# Designing a minibinder against a Knoellia MarR family regulator

The site on this MarR family transcriptional regulator from Knoellia mixes arginine-rich helices with a short loop and patches of proline, alanine and aromatic residues. A binder must cover the nonpolar surface while compensating any charged group it shields from water. All structures here are modeled, and every effect on binding is a prediction drawn from them rather than a measurement.

Target sequence: MGNEKQVDAGREQVDTDAFLRSVARLHRLATRNAANLDVPPAQMRLLALVSDLGPARIGDLAEADHSSQPTMTTQVQRAEAHGWLTRTPDPDDARASLIALSPKGGRQLAAARAARTAAIAPLFAELGPRDAATLNRAVAIVDRLLTNPSPD

Starting binder: SRRRRERLRRLIEEYKEEFKDMVRNFRNNVKFVREFFREDVRPARSGSSGALTLEQIKRLFRHDLADVMRDFRTDLEELIIDFVEELREVLQ

In silico complex, binder last:
């Protein structure tokens, strides 16, 4: 007899700790089993960061990545040398530059994300249609929670 | 008690397999860090205009390797925490 009663009358609560643990384990599995990337994880994380932030100054990237500005500068220079990032003048300050994802960088990031998805796809292939529908609904709910108040 | 021992055995096997996968991933990432370092060094040794200096490339190598090691440590810490929590549930 170890079941806890619901807090509110008739309304079931989400076990957020269990949810977060399951999501973390799933993400670790997807990342660990992805096809080998042709680049270091730190470089791929930089591309993802630039994609998420949009055109940004190196200082802003360094702050978001929790790395020093000299380290971020060198990482950006390497990514530029590989053609993954571009540098354009900041329209609000012509002395500053904005770092953006190039089309080649976009393709590289998409390939890495596809490899991650492919690594985990066999796990989901064993689901029955009812379970698959439930997970898709859960994804929609999480998306709504993360983008509130602008769902729809 | 037989049920508890069976659950415990399954739990241990599950986390052992996850740990093995984690180590494999770590080794692969170290391999790519070393390969990328070699590719960065080639232009730097030729003296190409605009290329990163050897010292910058060494700094990137150390940073990339530290990042891989930090990710492994974080994943391992989370795995251990998850294991301990599930172990408590089995032994409860």
């Amino acid at each position: 007899m170890g079941n806890e009663k619901q807090v509110d009358a008739g309304r079931e609560q989400v076990d957020t700790d269990a949810f977060l643990r399951s999501v973390a384990r799933l993400h670790r599995l997807a990342t660990r089993n992805a096809a080998n990337l042709d680049v270091p994880p730190a470089q791929m994380r930089l591309l993802a960061l630039v994609s998420d932030l949009g055109p940004a100054r190196i200082g802003d990237l360094a702050e978001a990545d929790h790395s020093s500005q000299p380290t971020m500068t060198t990482q950006v220079q390497r990514a530029e040398a590989h053609g993954w990032l571009t540098r354009t003048p900041d329209p609000d300050d012509a002395r500053a530059s904005l770092i953006a994802l190039s089309p080649k960088g976009g393709r590289q990031l998409a390939a890495a994300r596809a490899a991650r998805t492919a690594a985990i796809a066999p796990l989901f292939a064993e689901l029955g249609p009812r379970d698959a529908a439930t997970l898709n609904r859960a994804v929609a709910i999480v998306d709504r929670l993360l983008t509130n108040p602008s769902p729809d | 008690s037989r049920r508890r021992r069976e659950r415990l055995r399954r739990l241990i096997e599950e986390y052992k397999e996850e740990f093995k996968d984690m180590v494999r991933n770590f080794r692969n990432n170290v391999k790519f860090v070393r390969e990328f370092f070699r590719e960065d060094v080639r232009p730097a040794r030729s003296g190409s205009s605009g290329a990163l200096t050897l010292e910058q490339i060494k700094r990137l190598f150390r940073h990339d390797l530290a990042d891989v090691m930090r990710d492994f440590r974080t994943d391992l810490e989370e795995l251990i925490i998850d294991f301990v929590e599930e172990l408590r549930e089995v032994l409860q």

The 92-residue binder meets the target with two helices and their connecting loop. Each step modifies the current lead, the best design so far, and is compared with it.

## The target's aromatic patch

Step 1 makes the substitution F36G in binder helix 1, where the phenylalanine rests against target P40, R78, H82 and W84. Once glycine is introduced, the binder is predicted to be neither tighter nor weaker, and the lead stands. G36 has no stable contact, but binder F32 now reaches target P40, which may partly compensate.

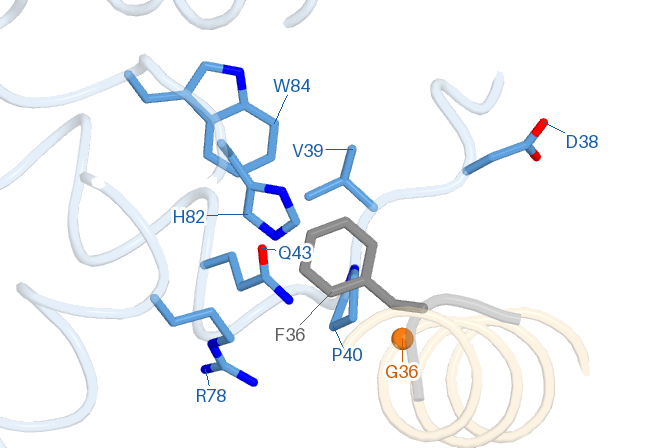
Binder F36G near target P40, R78, H82 and W84, with the old side chain gray, the new one orange and target residues blue. Only one of the repeated predictions is pictured each time, with dashes for its possible hydrogen bonds; the description keeps to bonds found in a majority of the models.

Step 2 changes the same phenylalanine with F36Y and adds Q56L in helix 2, where the glutamine touches target T74 and hydrogen-bonds to Q77. The model indicates severely impaired binding, and the pair is dropped. The binder can no longer be placed reliably on the target, so there are no new contacts to interpret. An ill-fitting hydroxyl or the loss of glutamine's amide could be responsible.

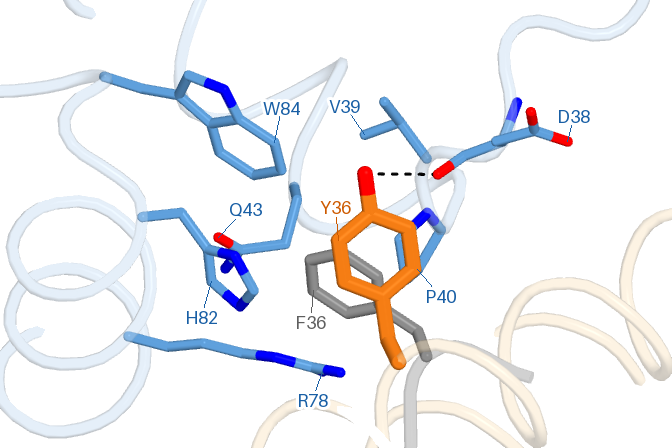
Binder F36Y near target P40, R78, H82 and W84.

## The target's row of arginines

Step 3 combines E86D and E89R at the end of helix 2. Binder E86 forms a salt bridge with target R25, while E89 only grazes target R21. Predicted affinity stays near that of the current lead, which is kept. D86 preserves the bridge, R89 brings a like charge near R21, and binder E85 loses its bridge to R21. Water probably screens charges at this edge.

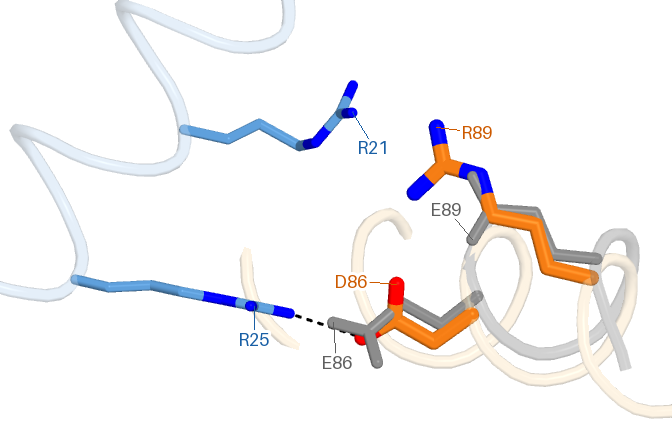
Binder E86D and E89R beside target R21 and R25.

Step 4 applies E78Q and D82S to binder acids that both pair with target R28. Relative to the current lead, the modeled association is essentially unaltered, and neither substitution is adopted. Both new residues lack a lasting contact. Binder E18 still pairs with R28, which may make these acids redundant.

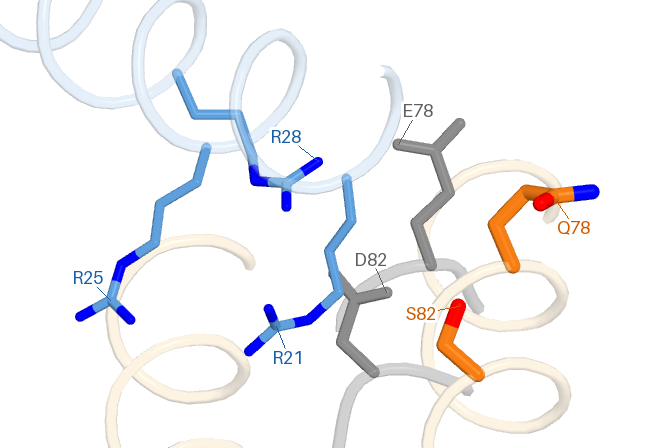
Binder E78Q and D82S near target R21, R25 and R28.

Step 5 introduces N25A in helix 1, where the asparagine lies against target R32. With alanine here, expected affinity is preserved, and the lead is unchanged. A25 still touches that arginine, suggesting that the amide contributes little.

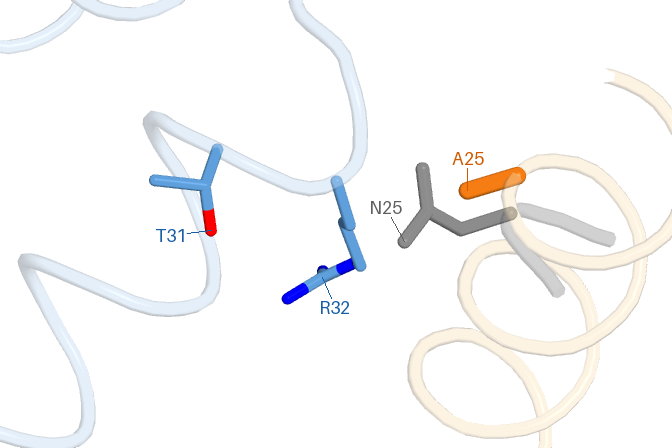
Binder N25A beside target T31 and R32.

## The target loop and the central interface

Step 6 pairs F32W with Q56L. Binder F32 lies against target N36 and L37, and binder Q56 contacts target T74 and Q77. The prediction flags an affinity loss, and both are discarded. W32 extends its contacts to target A35, while L56 keeps T74 but cannot hydrogen-bond to Q77. Both designs containing Q56L fare worse, which casts suspicion on losing that bond, although the substitution is never tested alone.

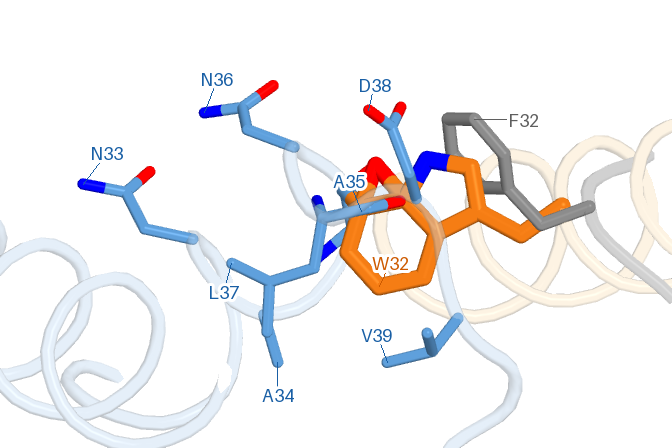
Binder F32W beside target A35, N36 and L37.

Step 7 makes F32R alone, again replacing the ring next to target N36 and L37. Once arginine is in place, the binder becomes tighter in the prediction, and this design is now the current lead. Binder R32 hydrogen-bonds to the backbone of target L37 and lies against V39. Loops often expose backbone carbonyls, and arginine probably suits this one because it can donate a hydrogen bond while its long stem covers nonpolar surface.

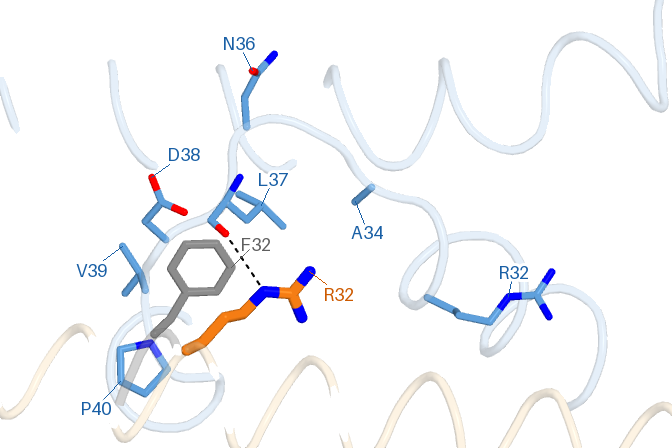
Binder F32R beside target L37, D38 and V39.

Step 8 tests L60V in helix 2, where the leucine sits against target T74, Q75 and R78. The model shows binding largely unaltered, so leucine stays. Valine reaches the same residues, suggesting that a smaller nonpolar side chain suffices here.

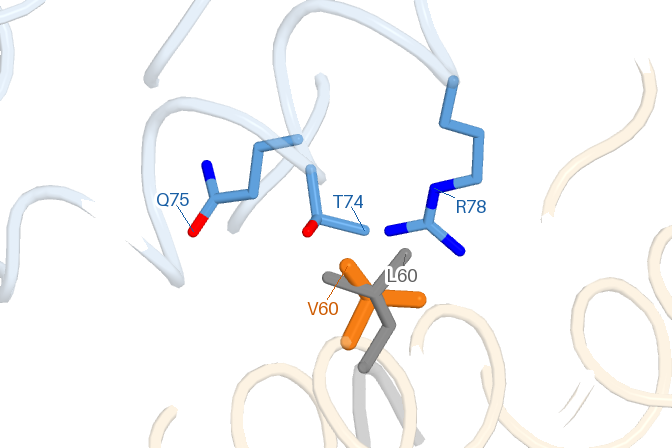
Binder L60V against target T74, Q75 and R78.

Step 9 combines P43L in helix 1 with H63Y in helix 2. Binder P43 has no persistent target contact, while H63 touches target T71 and hydrogen-bonds to Q75. Predicted affinity improves over the current lead, and both substitutions are carried forward. L43 reaches target H82, and Y63 lies against A42, T71 and Q75 without the former hydrogen bond. Broader packing is a likely cause, and removing a proline may also steady the helix, but the two contributions cannot be separated.

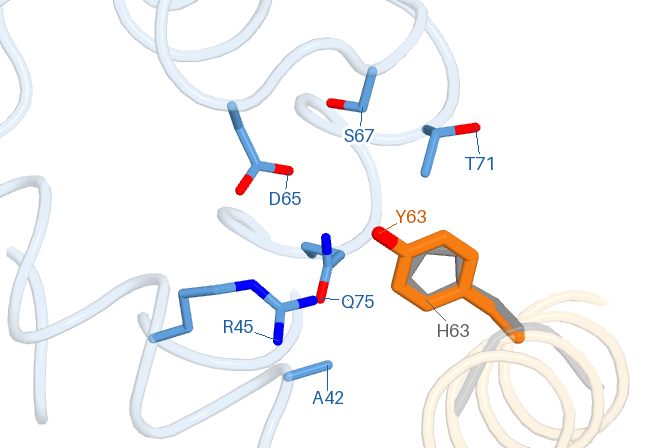
Binder H63Y near target A42, T71 and Q75.

Step 10 makes L43M, replacing the new leucine against target H82. Relative to the current lead, the computed association hardly changes, and leucine is retained. Methionine touches target A81 as well as H82. Either nonpolar chain appears adequate, perhaps because methionine's flexibility offsets its added reach.

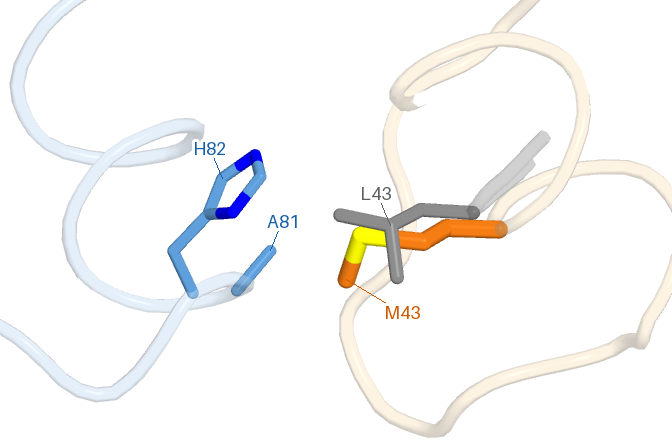
Binder L43M beside target A81 and H82.

Step 11 introduces N29L in helix 1, where the asparagine touches target P41. With leucine here, predicted affinity holds level, and the lead stands. L29 keeps P41 and adds target A35, but this extra nonpolar contact is apparently too slight to matter.

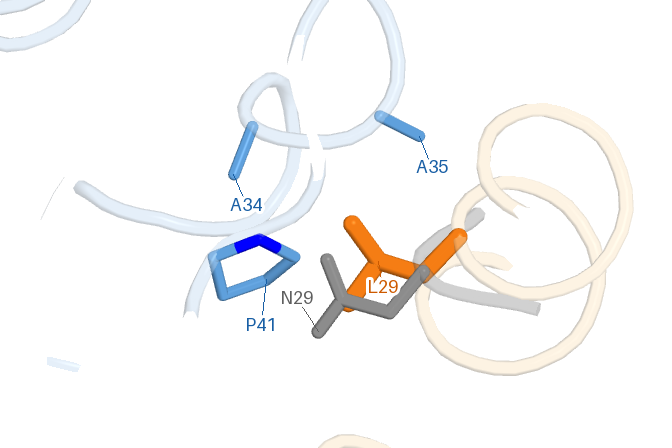
Binder N29L between target A35 and P41.

## The binder loop and the salt bridges

Step 12 joins G50P in the binder loop with D75E in helix 2. G50 has no regular target contact, and D75 is by now only marginally in touch with target R28. The prediction flags an affinity gain, and the pair enters the current lead. P50 settles against target Q77, E80 and A81, while E75 forms a salt bridge with R28. Proline may stiffen the loop as it adds surface, and glutamate reaches farther than aspartate. Either or both could explain the gain.

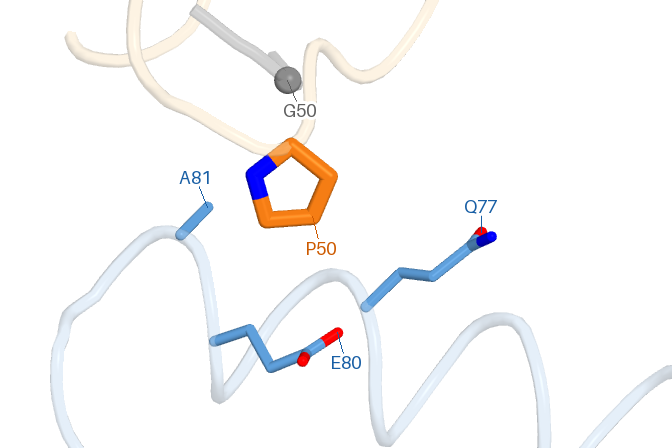
Binder G50P beside target Q77, E80 and A81.

Step 13 makes D40F in helix 1. This aspartate lies against target R78, forms a salt bridge with it and hydrogen-bonds to H82. Once phenylalanine is introduced, the modeled binder becomes weaker, so aspartate stays. F40 touches target R78, A81 and H82 but supplies neither polar interaction. The ring probably covers these polar groups without compensating them.

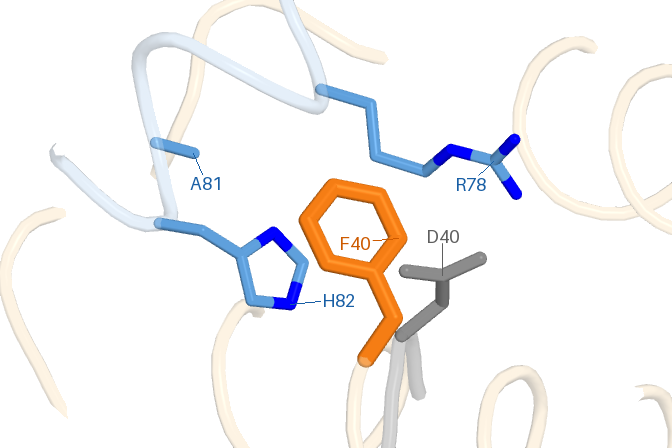
Binder D40F against target R78, A81 and H82.

Step 14 combines L60V with D67Y in helix 2. Binder L60 contacts target T74, Q75 and R78, while D67 touches target A42 and pairs with R45. The model indicates impaired binding, and the pair is rejected. V60 loses Q75, and Y67 rests against P41, A42 and R45 with no salt bridge. Because L60V alone is neutral in an earlier lead, D67Y is the likelier cause.

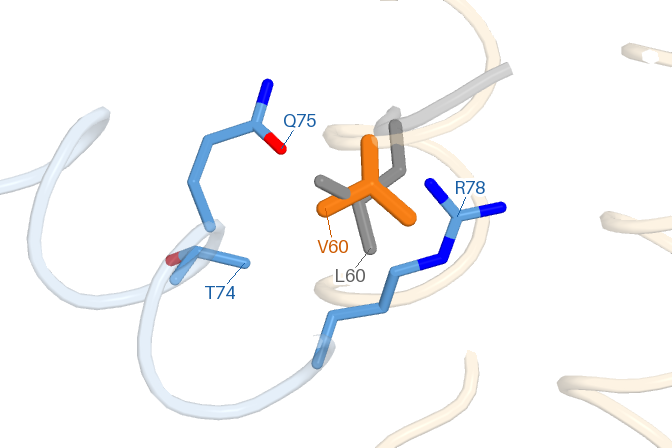
Binder L60V near target T74, Q75 and R78.

Step 15 applies D67R alone to the same aspartate, the partner of target R45 and neighbor of A42. Predicted affinity diminishes against the current lead, which is kept. R67 still touches A42 but sets a positive charge beside R45. Both replacements at this position remove the salt bridge, suggesting that the acid matters more than added bulk.

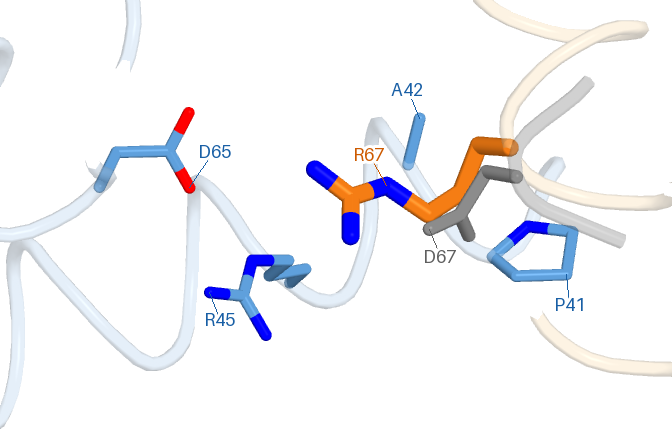
Binder D67R near target A42 and R45.

## The resulting complex

The best design is the lead from step 12, carrying F32R, P43L, G50P, H63Y and D75E. It is predicted to bind far better than the starting design, and its interface is modeled with confidence.

Final binder: SRRRRERLRRLIEEYKEEFKDMVRNFRNNVKRVREFFREDVRLARSGSSPALTLEQIKRLFRYDLADVMRDFRTELEELIIDFVEELREVLQ

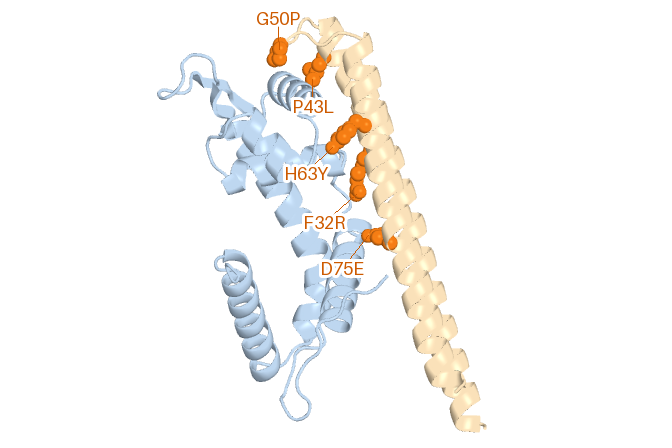
The whole final complex, with the target pale blue, the binder pale orange and side chains that differ from the start as orange spheres.

## What this target wants from a binder

The predictions favor acids at binder positions 40 and 67, facing target R78 and R45, and an arginine at position 32 that can hydrogen-bond to the target loop's backbone. They also favor leucine or methionine at binder 43 against target H82 together with tyrosine at binder 63 near target T71. Proline at binder 50 is likewise favored together with glutamate at binder 75, which reaches target R28. Support for these last positions comes from paired substitutions.

The models are more tolerant at binder positions 25, 29 and 60, and of the tested changes to the acids near the end of helix 2. Binder F36 covers much target surface, yet glycine there is neutral in the starting design.

The predictions argue against trading binder D40 or D67 for an aromatic ring, and against a positive charge facing target R45. Less certainly, they disfavor replacing binder Q56 with leucine, which removes its hydrogen bond to target Q77. Tyrosine at binder 36 and tryptophan at binder 32 remain suspect, since each appears only alongside that substitution.